# Nanobody substitutions at the interface with a sulfur carrier protein

The target is the molybdopterin synthase sulfur carrier subunit from Pseudomonadota.

Target sequence: MIHVKFFASVRERVGSAEMQLACPPGGFTVEEVLTMVEGQAMTELRDAHLLASLNQQHVSFTASVKDEDEVAFFPPVTGG

Starting nanobody (VHH), numbered sequentially along the chain: QVQLQESGGGLVQPGGSLRLSCAASGFTFTPLLDSWVRQAPGEGREWVSRIFVKGNLTYYADSVKGRFTIARDNVKNTLYLLMDSLKSDDTAVYYCARLVYDGEAIVSEYYWGQGTQVTVSS

Computed backbone of the complex, before any changes:
Amino acid sequence: MIHVKFFASVRERVGSAEMQLACPPGGFTVEEVLTMVEGQAMTELRDAHLLASLNQQHVSFTASVKDEDEVAFFPPVTGG
Amino acid sequence: QVQLQESGGGLVQPGGSLRLSCAASGFTFTPLLDSWVRQAPGEGREWVSRIFVKGNLTYYADSVKGRFTIARDNVKNTLYLLMDSLKSDDTAVYYCARLVYDGEAIVSEYYWGQGTQVTVSS
């Protein structure tokens, strides 16, 4: 499973703190993970300010995600 | 009864074309992603193409880009793979696969078809 986490306003828009995705052959990119999250949550999360991490490291949306990886989505203003 | 059933495989000469179909039935959960995956003899499964339900975004493996086209008919609940300029390296069993979200467990699940054989040989 790929473990997806949501923080701050992203968490509120998704309606859950987390989601688990079955990992396909060849994995996903972070962008592909976001596309599935948006489809499931029936909401638009993608904007110029959305940030992502892969295993607690800030990454671009082109980064490769493998089975058991943790992907997180969060806004740039976390302290307020 | 959840089912995915592929059809349209067969024997074709190099440079030829085929259209694969995958009929989906019995699904009660919202699909997230439909895909084609192939397996050549003695090899692991290789993803070929994906179509995300959100936005109908399509992606292709580099090995098939420009030659294959994925399409989805939402009215018929059918997934297609149009294969052009076929090469011997495309010989494989082709499976369709569907990722759904069950809504309660916040967990996704893959469903697989039985596969259809594509053989490219002169």

The structures and the effect of every substitution come from a computer model's prediction of the interface and are not measured.

## CDR3 and the target strand

What happens with p.Ile106Gly, given that the nanobody's CDR3 residue Ile106 rests against target Glu18 and shares a backbone hydrogen bond with target Gln20?

The variant is predicted to bind far better and becomes the parent, the design on which the next step builds. Gly106 gives up the Glu18 contact but keeps the hydrogen bond. The backbone pairing seems to be what matters here, and a branched hydrocarbon beside a charged glutamate may hinder it.

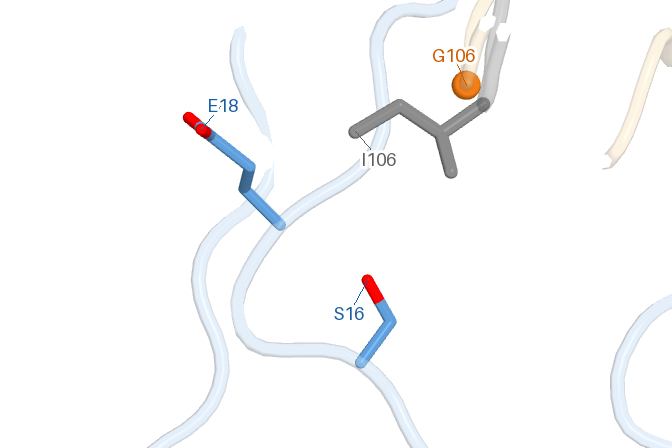
The p.Ile106Gly site, with the old side chain in gray, the new residue in orange, and target Ser16 and Glu18 in blue. Here and below, any dashes link polar atoms that lie close in one sampled model; a bond that most other predictions lack is treated as absent in the text.

Binder Ser108 pairs its backbone with target Gln20, also hydrogen bonds to the backbone of Gln20 and Ala22, and touches Leu21. How does p.Ser108Gly fare?

It ranks higher and is carried forward. Gly108 makes backbone-to-backbone hydrogen bonds with both Gln20 and Ala22, although binder Val107 loosens its contact with Gln20. Removing the side chain probably lets the two main chains approach and pair more fully.

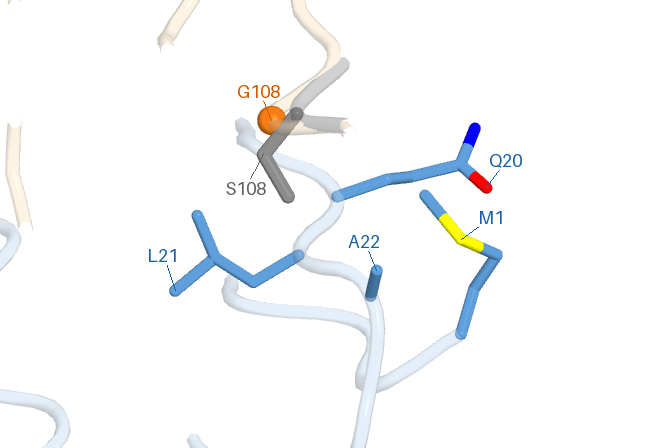
The p.Ser108Gly substitution beside target Met1, Gln20, Leu21 and Ala22.

## The loops across the strand and helix

In CDR1, Leu33 lies against target Phe28 and Met36, while CDR3's Glu109 only grazes target Met1 and Ala22. What follows from p.Leu33Asn + p.Glu109Tyr?

The pair is predicted to stabilize the complex, and both substitutions enter the parent. Asn33 just brushes Phe28 and Met36, and Tyr109 scarcely reaches Ala22. Elsewhere, binder Tyr59 gains contact with target Glu32 and binder Tyr110 with target Pro24, while binder Phe52 and Leu57 lose Phe28 and Glu32, respectively. The interface may be settling differently, but neither substitution can be credited alone.

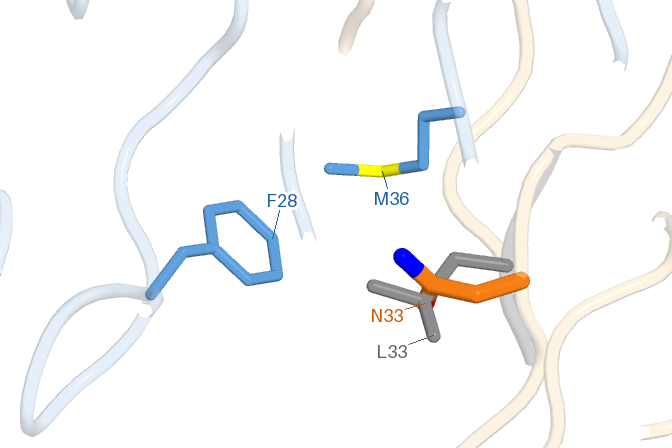
The p.Leu33Asn substitution with target Phe28 and Met36.

The ring of CDR3's Tyr101 sits against target Met19 and Gln40. What is the effect of p.Tyr101Ser?

This variant is expected to be a much weaker binder, so the parent stands. The model cannot place it reliably on the target, leaving its contacts unknown. Serine retains a hydroxyl but lacks the ring's reach and surface, which are probably needed to span the strand residue Met19 and the helix residue Gln40.

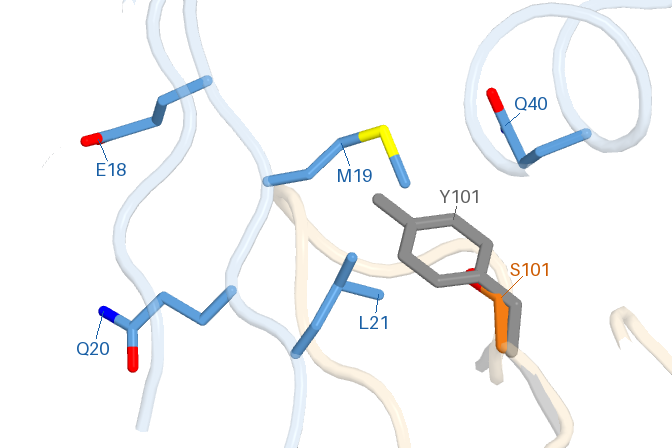
The p.Tyr101Ser variant laid onto the parent's pose, near target Met19, Leu21 and Gln40.

In the current parent, CDR1's Leu32 contacts Met36 and Gln40 on the target helix. How does p.Leu32Phe compare?

It is predicted to bind worse and is set aside. Phe32 keeps both contacts and also reaches target Leu21, so the contacts alone do not explain the drop. A rigid, larger ring may fit this space less comfortably than leucine does.

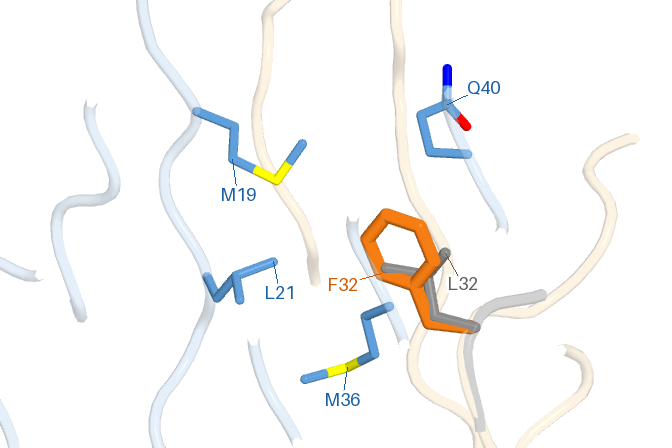
The p.Leu32Phe substitution among target Met19, Leu21, Met36 and Gln40.

What if binder Tyr101, still lying against target Met19 and Gln40, takes an acidic side chain through p.Tyr101Asp?

The substitution is predicted to destabilize the complex greatly, and tyrosine stays. No dependable bound arrangement emerges. Like serine, aspartate is probably too short to replace the ring, and holding a charge beside methionine could add a cost in lost hydration.

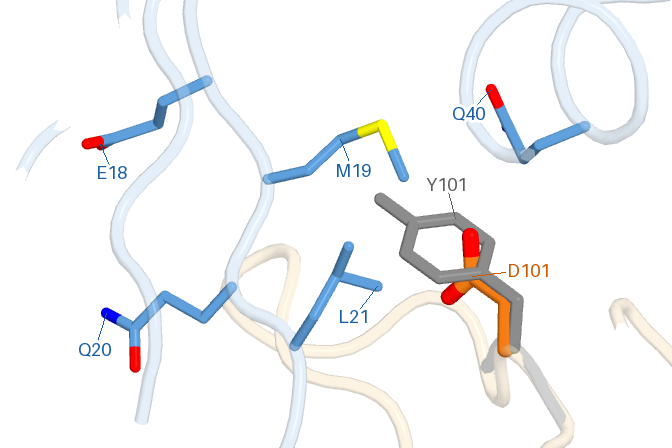
The p.Tyr101Asp variant overlaid on the parent's pose, with target Glu18, Met19 and Gln40.

Val107, between the two new CDR3 glycines, makes only glancing contact with target Met1 and Gln20. What does p.Val107Lys do?

Predicted binding is about the same, and the parent keeps valine. Lys107 lies more fully against Met1 and Gln20. Binder Phe52 and Leu57 regain target Phe28 and Glu32, while binder Tyr59 and Tyr110 lose Glu32 and Pro24. These gains and losses may offset one another, or may simply matter little.

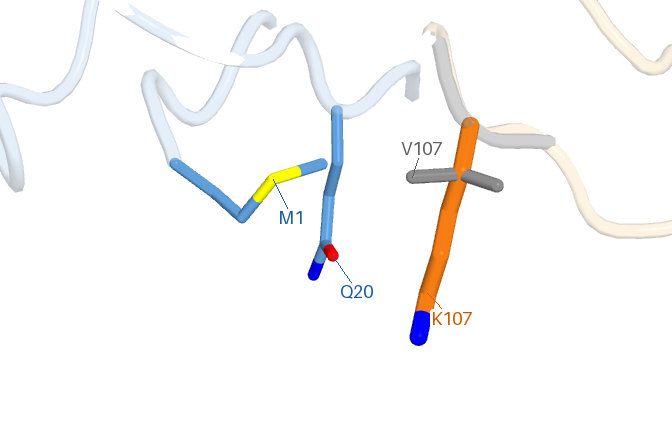
The p.Val107Lys substitution next to target Met1 and Gln20.

CDR2's Lys54 stretches along target Thr35, Glu38 and Gly39 and forms a salt bridge with Glu44. Where does p.Lys54Asn rank?

It ranks about level with the parent and is not adopted. Asn54 has no lasting contact with the target, while binder Leu57 picks up target Glu31 and Glu32 and binder Tyr110 loses Pro24. Surface salt bridges often yield little because water competes for both charges, which could explain this tolerance.

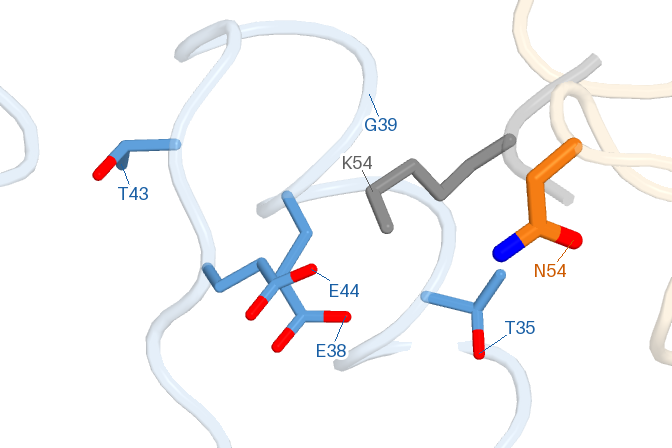
The p.Lys54Asn substitution with target Thr35, Glu38, Gly39 and Glu44.

Leu57 in CDR2 lightly brushes target Thr35, and Tyr101 in CDR3 meets target Met19 and Gln40. What comes of p.Leu57Tyr + p.Tyr101Leu?

Together they are expected to reduce affinity, and neither is kept. Tyr57 finds no consistent partner, Leu101 touches Gln40 but not Met19, and binder Leu32 loses its own Gln40 contact. Loss of the ring at 101 is a plausible cause, given the serine and aspartate variants, but this step cannot separate the two substitutions.

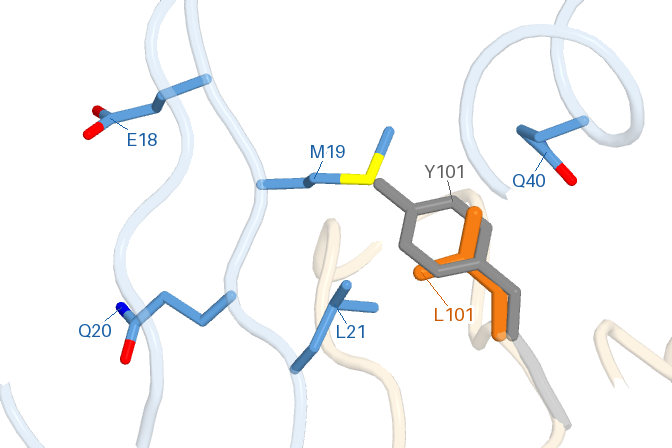
The p.Tyr101Leu substitution near target Met19, Leu21 and Gln40.

CDR2's Phe52 covers Glu32, Thr35 and Met36 on the target helix. How does the complex respond to p.Phe52Ile?

The variant is expected to be a stronger binder and becomes the parent. Ile52 touches the same residues, and binder Asn33 now settles against Met36. A more compact hydrophobic side chain may cover this patch while letting the neighboring CDR1 come closer.

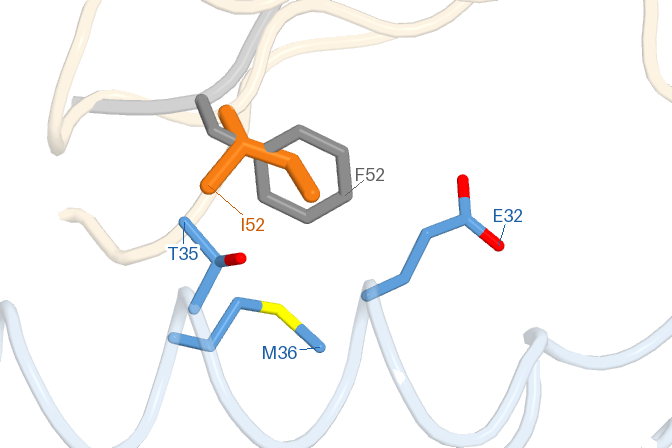
The p.Phe52Ile substitution against target Glu32, Thr35 and Met36.

## Hydrogen bonds to the target backbone

Binder Gly108 pairs through its main chain with target Gln20 and Ala22. What is the result of p.Gly108His?

The design ranks far lower, so glycine remains. The model gives no trustworthy placement from which to read contacts. An imidazole ring probably crowds the strand pairing, an interpretation that also fits the preference for glycine over serine.

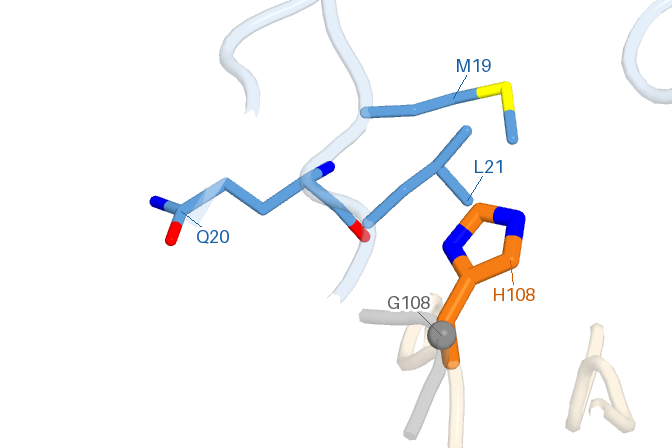
The p.Gly108His variant laid onto the parent's pose, beside target Met19, Gln20 and Leu21.

Arg50 in CDR2 hydrogen bonds to the backbone of target Gly27, leans on Phe28 and forms a salt bridge with Glu32. What happens with p.Arg50Gln?

A large reduction in affinity is expected, and arginine is retained. The variant's position on the target is uncertain. Glutamine can donate hydrogen bonds, but it is shorter and uncharged, so it probably cannot serve the target loop and the helix glutamate at once.

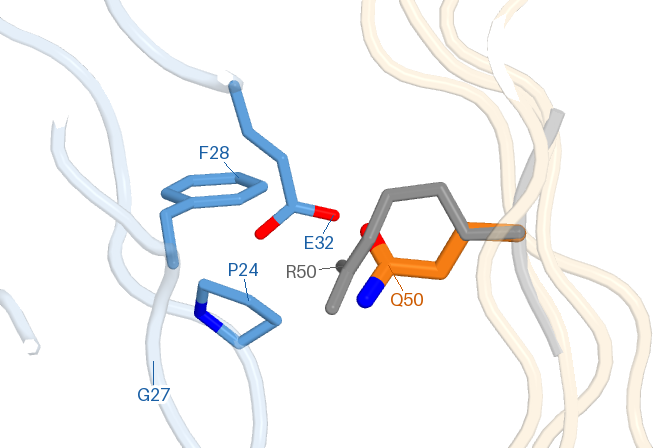
The p.Arg50Gln variant overlaid on the parent's pose, with target Pro24, Gly27, Phe28 and Glu32.

How does p.Arg50Asn fare in place of the same binder arginine, with its links to target Gly27, Phe28 and Glu32?

It too is predicted to bind far worse and is dropped, again without a reliable bound structure. Asparagine is shorter still and also neutral. The two amides suggest that this site needs length, positive charge or both, though they cannot tell us which matters more.

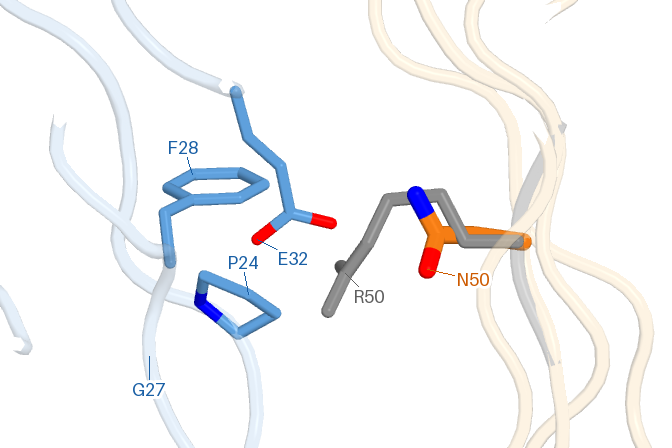
The p.Arg50Asn variant laid onto the parent's pose, with target Pro24, Gly27, Phe28 and Glu32.

## The helix face around target Glu32 and Met36

Binder Ile52 sits against target Glu32, Thr35 and Met36. What does p.Ile52Asn, a polar replacement of similar size, do here?

It is predicted to destabilize the complex severely, and the parent is unchanged. Asn52 merely grazes Thr35. Binder Asn33 also loses Met36, and binder Lys54 loses its close fit with target Thr35 and Glu38. Since both phenylalanine and isoleucine cover this patch, a nonpolar surface at 52 probably helps hold the surrounding loops on the helix.

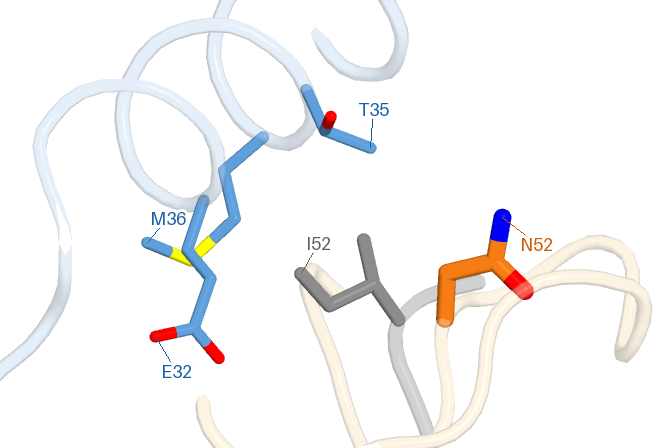
The p.Ile52Asn substitution facing target Glu32, Thr35 and Met36.

CDR1's Asn33 rests against target Met36 in the parent. Where does p.Asn33Val leave the design?

It ranks much lower, so asparagine stays. Val33 still touches Met36, and binder Leu99 gains contact with target Phe28, so the contacts offer no clear explanation. Valine branches close to the backbone and may disturb a loop shape that asparagine allows.

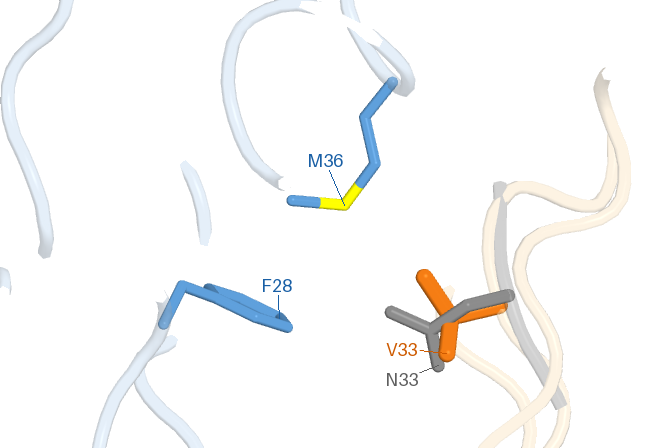
The p.Asn33Val substitution beside target Phe28 and Met36.

CDR2's Tyr59 lies alongside target Glu32. What is the effect of p.Tyr59Asn?

Expected affinity is essentially unchanged, and the parent keeps tyrosine. Asn59 hydrogen bonds to Glu32, and binder Leu57 gains contact with target Thr35. A polar interaction appears to stand in for the ring contact at little gain or cost.

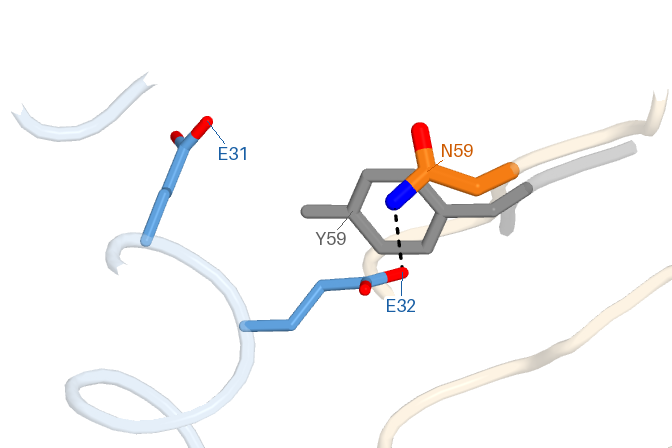
The p.Tyr59Asn substitution with target Glu31 and Glu32.

## The interface as a whole

The best design of the series carries p.Leu33Asn + p.Phe52Ile + p.Ile106Gly + p.Ser108Gly + p.Glu109Tyr. It is predicted to bind far better than the starting nanobody, and its interface is modelled with confidence.

Final sequence: QVQLQESGGGLVQPGGSLRLSCAASGFTFTPLNDSWVRQAPGEGREWVSRIIVKGNLTYYADSVKGRFTIARDNVKNTLYLLMDSLKSDDTAVYYCARLVYDGEAGVGYYYWGQGTQVTVSS

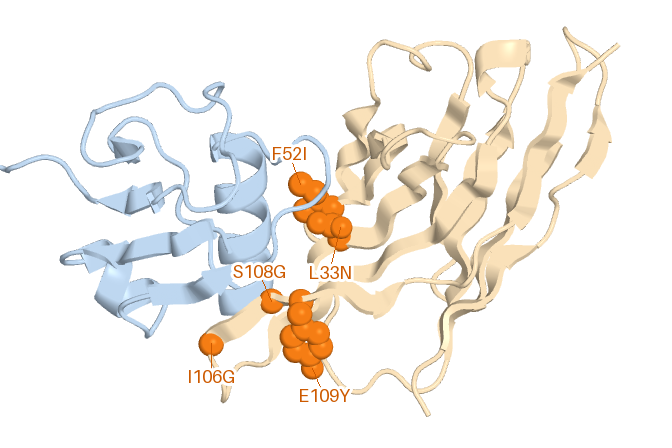
The whole final complex, with the target in pale blue, the binder in pale orange and the side chains that differ from the start as orange spheres.

Along the target strand, the predictions favor a CDR3 that pairs its backbone with Gln20 and Ala22, with glycine at binder positions 106 and 108. They also favor the large ring of binder Tyr101 across target Met19 and Gln40, and the long, positive side chain of binder Arg50 joining target Gly27, Phe28 and Glu32. Around target Met36, the preferred binder residues are a compact hydrophobic isoleucine at 52, leucine over phenylalanine at 32, and asparagine over valine at 33.

Binder positions 54, 59 and 107 each tolerate the one alternative tried, and Tyr109 is never tested alone. The predictions argue against bulk at 106 or 108, short polar residues at 52 or 101, and neutral amides at 50. They also caution against choosing a side chain merely because it touches more of the target, since the added contacts of Phe32 and Lys107 bring no predicted gain in binding.